The target is a DUF2255 family protein from Lactobacillus.

Target sequence: MTEWTSEELKDFADVEALQNRPYEDDGKTFEQDIPTWTVPAGGKLYVRGAKGGDTKWVAFGTKNGGQVAVNGKKYEVDYELVTGPAEIEAVTAAFKNKYPAGPILTMMTGKVAESATVKLVKR

Starting minibinder sequence: MSIKELFEIFKYLLESVKDPEIVLRIVDKLVKKYGFSPADKEEFKELLRENYGEELTDAEIDMIASILFEQ

Computed backbone of the complex, before any changes:
Amino acid sequence: MTEWTSEELKDFADVEALQNRPYEDDGKTFEQDIPTWTVPAGGKLYVRGAKGGDTKWVAFGTKNGGQVAVNGKKYEVDYELVTGPAEIEAVTAAFKNKYPAGPILTMMTGKVAESATVKLVKR
Amino acid sequence: MSIKELFEIFKYLLESVKDPEIVLRIVDKLVKKYGFSPADKEEFKELLRENYGEELTDAEIDMIASILFEQ
Repeated sequence: MTEWTSEELKDFADVEALQNRPYEDDGKTFEQDIPTWTVPAGGKLYVRGAKGGDTKWVAFGTKNGGQVAVNGKKYEVDYELVTGPAEIEAVTAAFKNKYPAGPILTMMTGKVAESATVKLVKR
Repeated sequence: MSIKELFEIFKYLLESVKDPEIVLRIVDKLVKKYGFSPADKEEFKELLRENYGEELTDAEIDMIASILFEQ
């Protein structure tokens, strides 16, 4: 497990979205490549599935890992579902601090999205 | 169901129901039931731009569409 550096976390904090690229079962082909909101919190990096944990990207990411990209820099990551209530609450607070109030933030801080809080772990 | 019909339902719900999470849940069920193509998703983005382009940035439009059509 490789820790994110402060400089790496700042890169993610300063962009609206990372490129989110979970792998198919072959470990090489991306299941998708879409912009995804991201927040650093407590020295860790997180994303959320607004529709919950049963979506393809969460399922493939947690199974196969993937790649995330920011400002042309690419990182191989594992996707770990967060189950601890205190960690989930800290991530919700980080979303509210980074993103403006509105319908997208409401979706991302609702109970469904909270249940699909994903920690991105550098490989 | 056509993508234009889905958009009109989304617009009606968004303007009538003040809770975006409820709107997402209803629209998600419609997307799962009828299945829409990548071309449909692009058309939905254009409809968002036409109807909400003064309120939403292109990045916000992309994010809403990504959320709504995510499998």

All structures and binding changes described here come from a computational model that assesses predicted interfaces, and none is measured.

The first variant carries histidine in place of the binder's Glu70 and is predicted to bind more weakly than the starting design. Glu70, in the C-terminal loop, rests against the target's Trp57 and hydrogen-bonds to it, and also makes a backbone hydrogen bond to target Lys51. The variant cannot be placed reliably on the target, so what histidine does there is unknown. The starting design remains the running best.

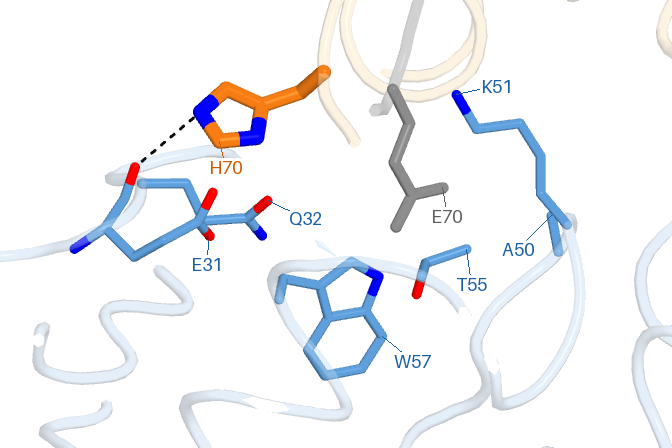
Histidine in place of binder Glu70, with the old side chain in gray, the new one in orange and target residues, including Lys51 and Trp57, in blue. Throughout, dashed lines are the polar contacts of just the one model drawn; the text follows the consensus of the predictions, so the two can differ.

According to the structural model, leucine in place of the binder's Glu21 increases binding to the target. The glutamate, in helix 2, lies against target Gly110, whereas leucine meets Thr106 and Met107 on a target helix. A nonpolar side chain probably suits the methionine and the threonine methyl group better than a carboxylate does. Leu21 is carried forward.

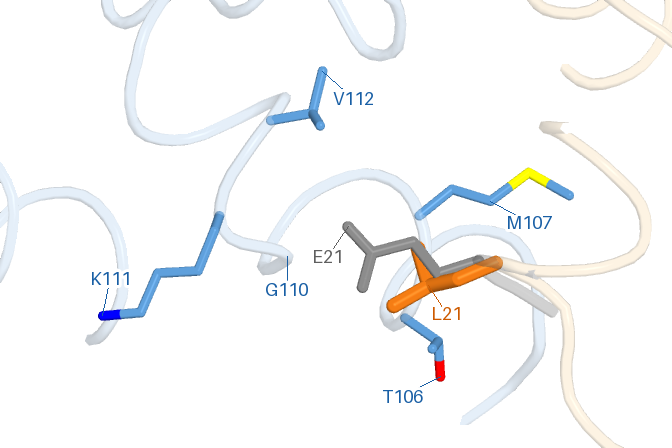
Leucine in place of binder Glu21, shown with target Thr106, Met107 and Gly110.

When histidine is put in place of Glu70 in this updated binder, binding is expected to weaken. Histidine keeps the backbone hydrogen bond to target Lys51, hydrogen-bonds to target Gln32 and touches the target's Gln32, Ile34 and Trp57. It gives up the hydrogen bond to Trp57 and the packing against Lys51, and its new contacts apparently do not repay that loss. Glu70 stays.

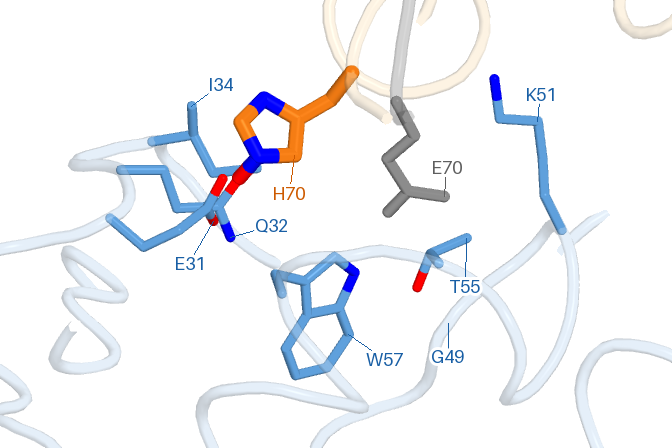
Histidine in place of binder Glu70, shown with target Gln32, Ile34, Lys51 and Trp57.

Compared with the running best, the variant with phenylalanine in place of the binder's Leu56 is predicted to bind more tightly. Leucine at this loop position has no consistent contact with the target, but phenylalanine reaches target Pro103. Aromatic rings often sit favorably against proline, which may explain the gain even though binder Ile67 loses its contact with target Met107. Phe56 joins Leu21 in the running best.

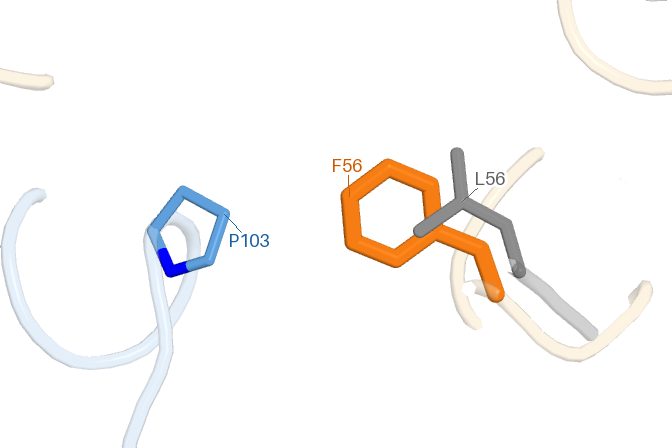
Phenylalanine in place of binder Leu56, shown with target Pro103.

In the model, glutamine in place of Met63 together with tyrosine in place of Phe69, both in the binder's helix 4, greatly decreases binding. Met63 nestles among the target's Pro35, Thr36, Trp37 and Ile104, while Phe69 only grazes target Lys51. A polar amide would plausibly fit poorly in the largely nonpolar site of the methionine. However, the variant has no dependable bound structure, and the effects of the two swaps cannot be separated. Neither is kept.

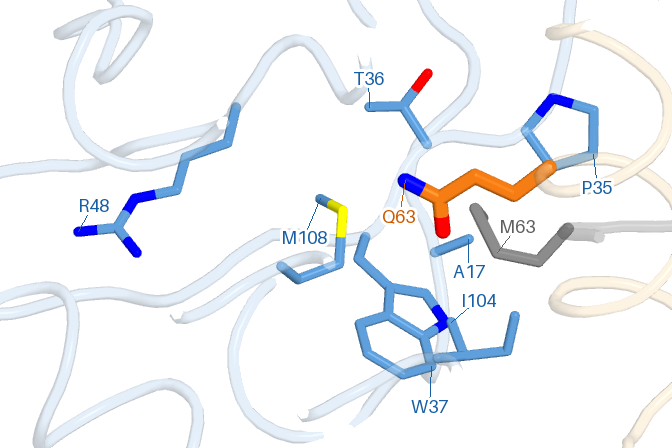
Glutamine in place of binder Met63, shown with target Pro35, Thr36, Trp37 and Ile104.

With tryptophan in place of Leu68 and arginine in place of Glu70, the binder's hold on the target is expected to weaken sharply. Leu68, in helix 4, makes a backbone hydrogen bond to target Lys51, and Glu70 engages the target's Lys51, Thr55 and Trp57. The model finds no trustworthy arrangement for the new residues. The bulk of tryptophan, a positive charge beside Lys51, or both could be responsible, and the pair is discarded.

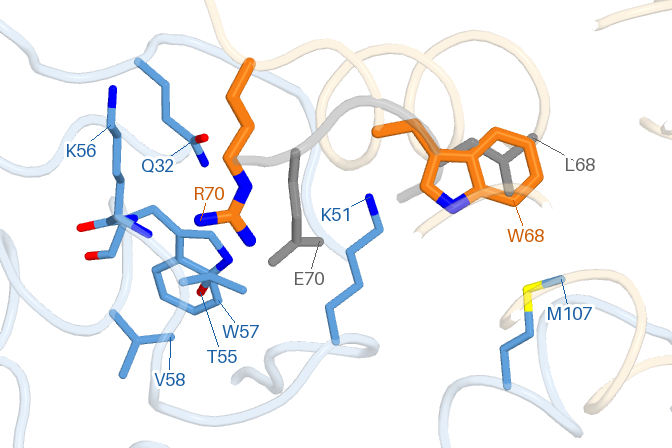
Tryptophan in place of binder Leu68 and arginine in place of Glu70, laid onto the earlier design's pose, with target Lys51, Thr55 and Trp57.

Against the running best, a variant with methionine in place of the binder's Glu70 has weaker predicted binding. Methionine lies against target Ile34 and Trp57 and preserves the backbone hydrogen bond to target Lys51, and binder Ile67 regains its contact with target Met107. The hydrogen bond to Trp57 is lost, along with packing against the target's Lys51 and Thr55. Nonpolar contact thus seems a poor substitute for the glutamate's interactions, and Glu70 is retained.

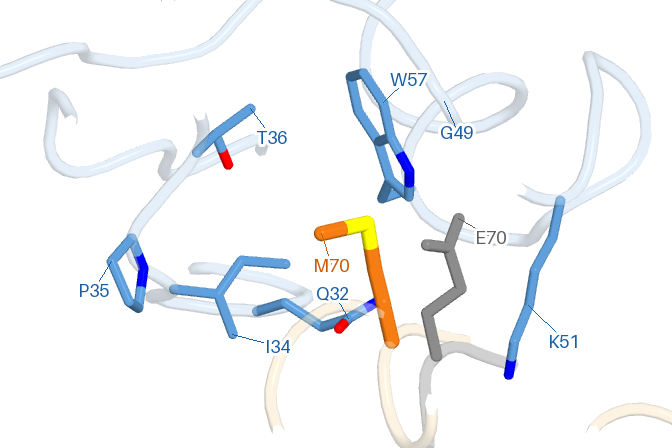
Methionine in place of binder Glu70, shown with target Ile34, Lys51 and Trp57.

The model indicates that glycine in place of the binder's Pro20, combined with histidine in place of its Gln71, reduces binding by a large margin. Pro20, in helix 2, fits against target Pro103, Thr106 and Met107, and the terminal Gln71 leans on target Lys56. Glycine would remove the proline ring and loosen the backbone, but the variant's position on the target is uncertain, and the histidine may contribute too. Both swaps are dropped.

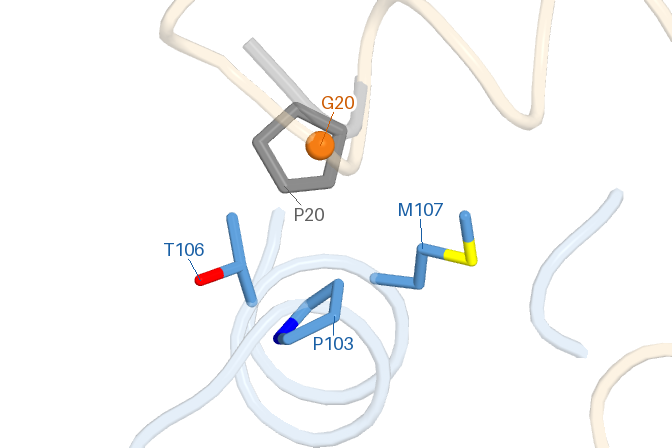
Glycine in place of binder Pro20, laid onto the earlier design's pose, with target Pro103, Thr106 and Met107.

When valine is introduced in place of the binder's Ala59, binding is predicted to strengthen. Alanine at this helix 4 position hardly reaches target Glu16, while the larger valine contacts both Glu16 and target Pro35. Nearby, binder Thr57 gains packing and a hydrogen bond with Glu16, and binder Asp62 meets Pro35. In exchange, binder Met63 leaves Pro35, and binder Leu24 leaves target Ala50 and Lys51. The benefit may therefore reflect both a filled gap and a resettling of the interface. Val59 enters the running best.

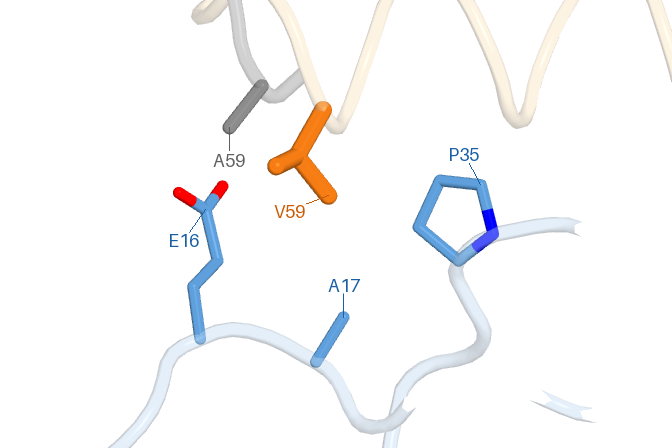
Valine in place of binder Ala59, shown with target Glu16, Ala17 and Pro35.

Relative to this running best, the variant with histidine in place of the binder's Glu70 is computed to bind more weakly. Histidine now hydrogen-bonds to target Glu31 and retains the backbone bond to target Lys51, but loses the bond to target Trp57 and the packing against Lys51 and Thr55. Binder Asp28 also stops packing against Lys51, binder Leu68 loses its backbone bond to that lysine, and binder Leu21 parts from target Thr106. A new contact between binder Glu60 and target Trp37 appears insufficient to compensate, and the swap is not kept.

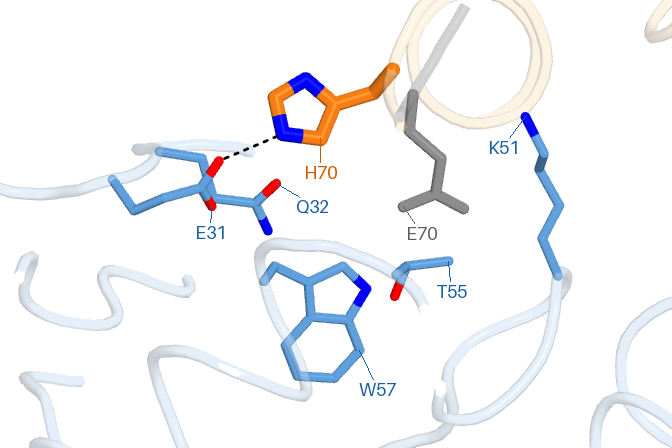
Histidine in place of binder Glu70, shown with target Glu31, Lys51, Thr55 and Trp57.

According to the model, aspartate in place of the binder's Gln71 leaves binding essentially unaffected. Either residue rests against target Lys56, and binder Leu24 recovers its contact with target Lys51. The added negative charge forms no salt bridge with Lys56 and brings no evident advantage. The running best keeps Gln71.

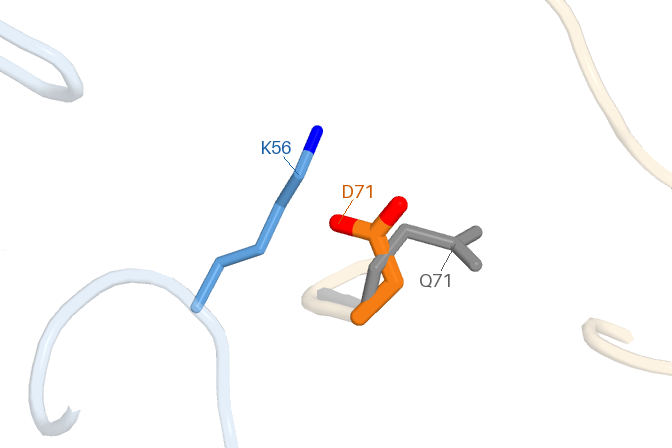
Aspartate in place of binder Gln71, shown with target Lys56.

When the binder carries isoleucine in place of Leu68 and histidine in place of Glu70, binding is expected to weaken greatly. Both positions lose their backbone hydrogen bonds to target Lys51, which isoleucine only brushes, and histidine bonds to the target's Glu31 and Gln32 instead of Trp57. Binder Phe56 gains a contact with target Ile104, but binder Leu21 and Gln71 separate from target Thr106 and Lys56, respectively. The drop is larger than with histidine alone, possibly because neither position now anchors Lys51. The running best is unchanged.

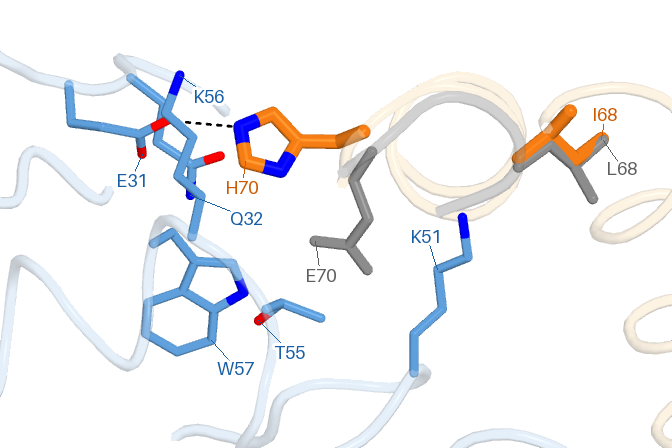
Isoleucine in place of binder Leu68 and histidine in place of Glu70, shown with target Glu31, Gln32, Lys51 and Trp57.

The variant with valine in place of the binder's Leu68 and the running best are predicted to bind about equally. Valine preserves the backbone hydrogen bond to target Lys51, and binder Phe56 picks up target Ile104. Because position 68 acts through a backbone bond, it may tolerate a smaller aliphatic side chain as long as that bond survives. Leu68 stays.

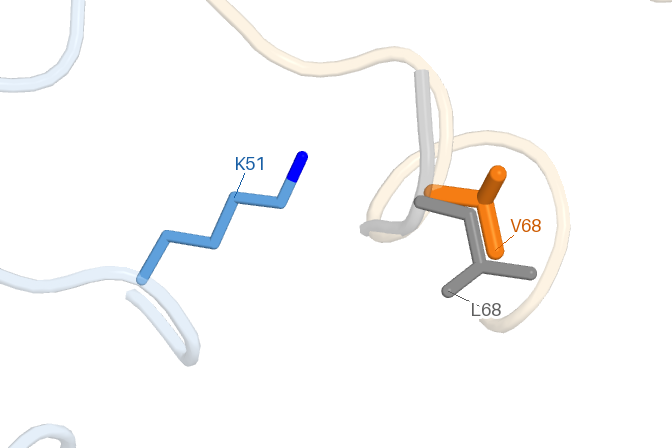
Valine in place of binder Leu68, shown with target Lys51.

In the structural model, serine in place of the binder's Asp28 has little effect on binding. Aspartate, in helix 2, lies against target Lys51 and forms a salt bridge with it, whereas serine offers a hydrogen bond. Binder Leu24 and Met63 gain contacts with target Lys51 and Thr36, respectively, while binder Gln71 loses target Lys56. A neutral polar partner for Lys51 seems adequate here, but the swap is not adopted.

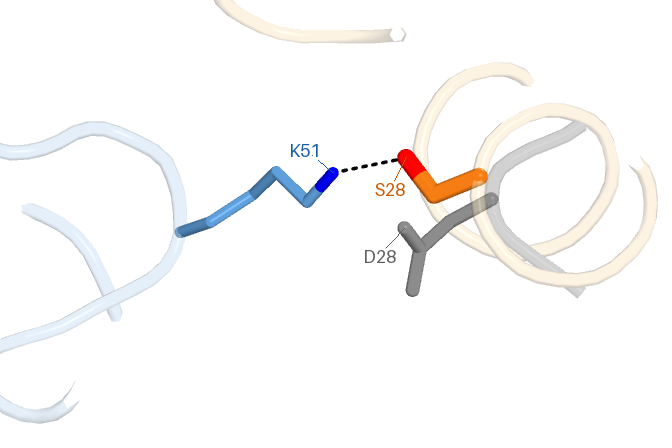
Serine in place of binder Asp28, shown with target Lys51.

With glutamate in place of the binder's Gln71, binding is expected to persist nearly unchanged. Glutamate stays against target Lys56 and adds a salt bridge to it, and binder Leu24 again touches target Lys51. An ion pair at a chain end may yield little because water competes for both charges. Gln71 remains in the running best.

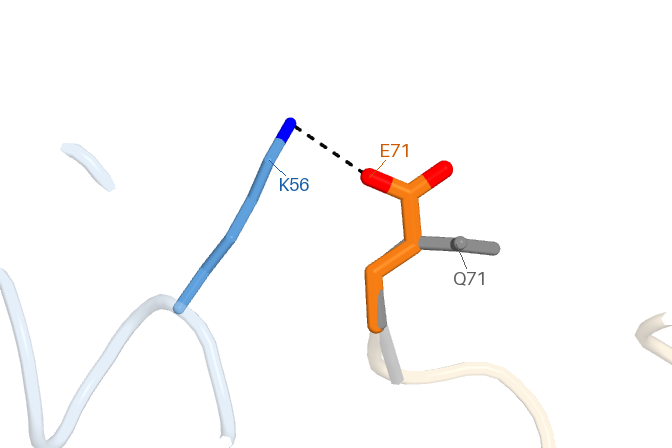
Glutamate in place of binder Gln71, shown with target Lys56.

Set beside the running best, the variant with leucine in place of the binder's Glu60 has about the same predicted affinity. Glu60, in helix 4, contacts target Ile104 but sits near the like charge of target Glu16. Leucine removes that pairing, keeps Ile104 and adds target Trp37, while binder Met63 and Ser66 gain target Thr36 and Ile34, respectively. These gains may be offset by binder Leu21 losing target Thr106 and binder Phe56 losing target Pro103. The swap is not carried forward.

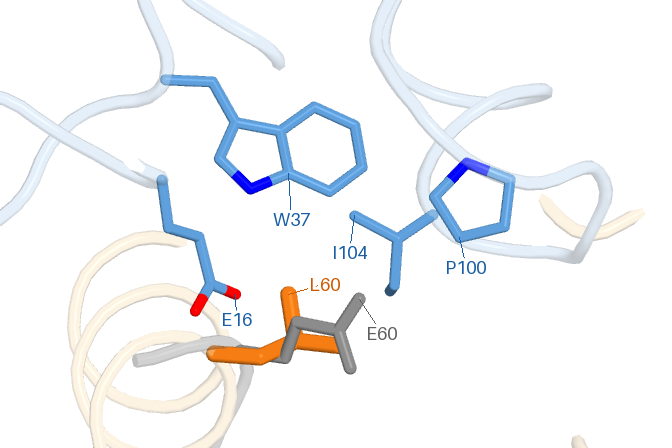
Leucine in place of binder Glu60, shown with target Glu16, Trp37 and Ile104.

According to the model, asparagine in place of the binder's Thr57 together with histidine in place of its Ser66 increases binding. At loop position 57, asparagine keeps the hydrogen bond to target Glu16 but lacks the threonine's packing against it. In helix 4, serine scarcely reaches target Ile34, whereas histidine lies against it and hydrogen-bonds to target Gln32. These added contacts offer a plausible explanation, although neither swap is tested alone and the gain belongs to the pair. Both are kept.

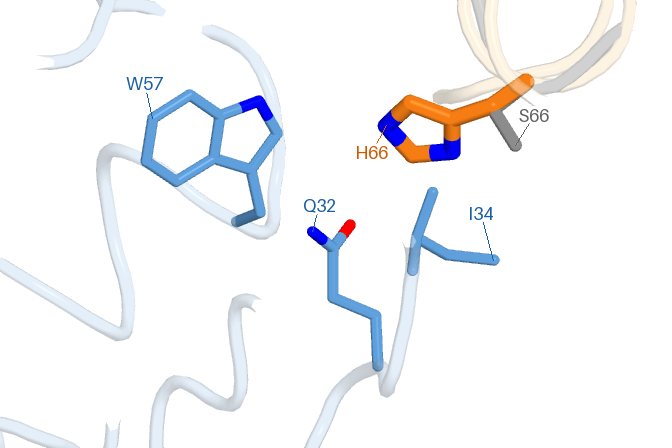
Histidine in place of binder Ser66, shown with target Gln32, Ile34 and Trp57.

This variant is the best design overall, differing from the start by Leu21, Phe56, Asn57, Val59 and His66. Its interface is modelled with confidence, and its predicted binding is far stronger than that of the starting design.

Final minibinder sequence: MSIKELFEIFKYLLESVKDPLIVLRIVDKLVKKYGFSPADKEEFKELLRENYGEEFNDVEIDMIAHILFEQ

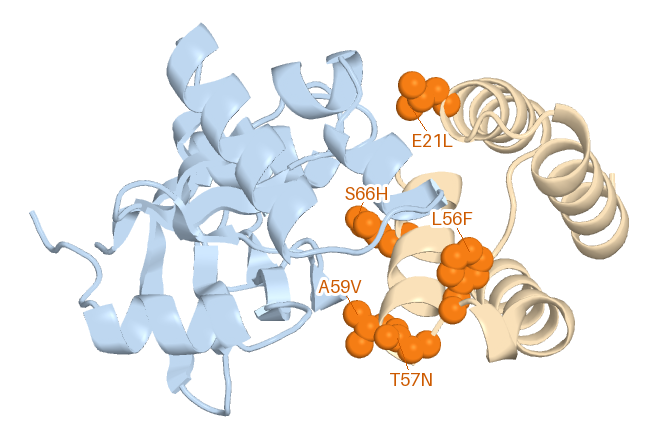
The whole final complex, with the target in pale blue, the binder in pale orange and the side chains that differ from the start as orange spheres.

Taken together, the predictions favor a binder that covers the target's Pro103, Ile104, Thr106 and Met107 with nonpolar side chains. Binder Leu14, Pro20, Leu21, Leu24, Phe56 and Ile64 provide that cover, and single swaps support leucine at 21 and an aromatic ring at 56. In and just before helix 4, the predictions favor valine at 59 against target Glu16, and the combination of asparagine at 57 and histidine at 66, which hydrogen-bond to target Glu16 and Gln32. Binder Met63 and Ile67 add nonpolar contacts with target Trp37 and Ala50.

Around the target's Lys51 and Trp57, the favored arrangement is polar: backbone hydrogen bonds from binder positions 67, 68 and 70 to the lysine, and glutamate at 70 bonding to the tryptophan. The model tolerates serine at binder position 28, leucine at 60, valine at 68 and an acidic residue at 71, each without clear gain. It argues against replacing Glu70, since every variant that does so has weaker predicted binding, even when new contacts form. Glycine at 20 with histidine at 71, glutamine at 63 with tyrosine at 69, and simultaneous swaps at 68 and 70 are also best avoided, although their large predicted penalties are known only for the pairs.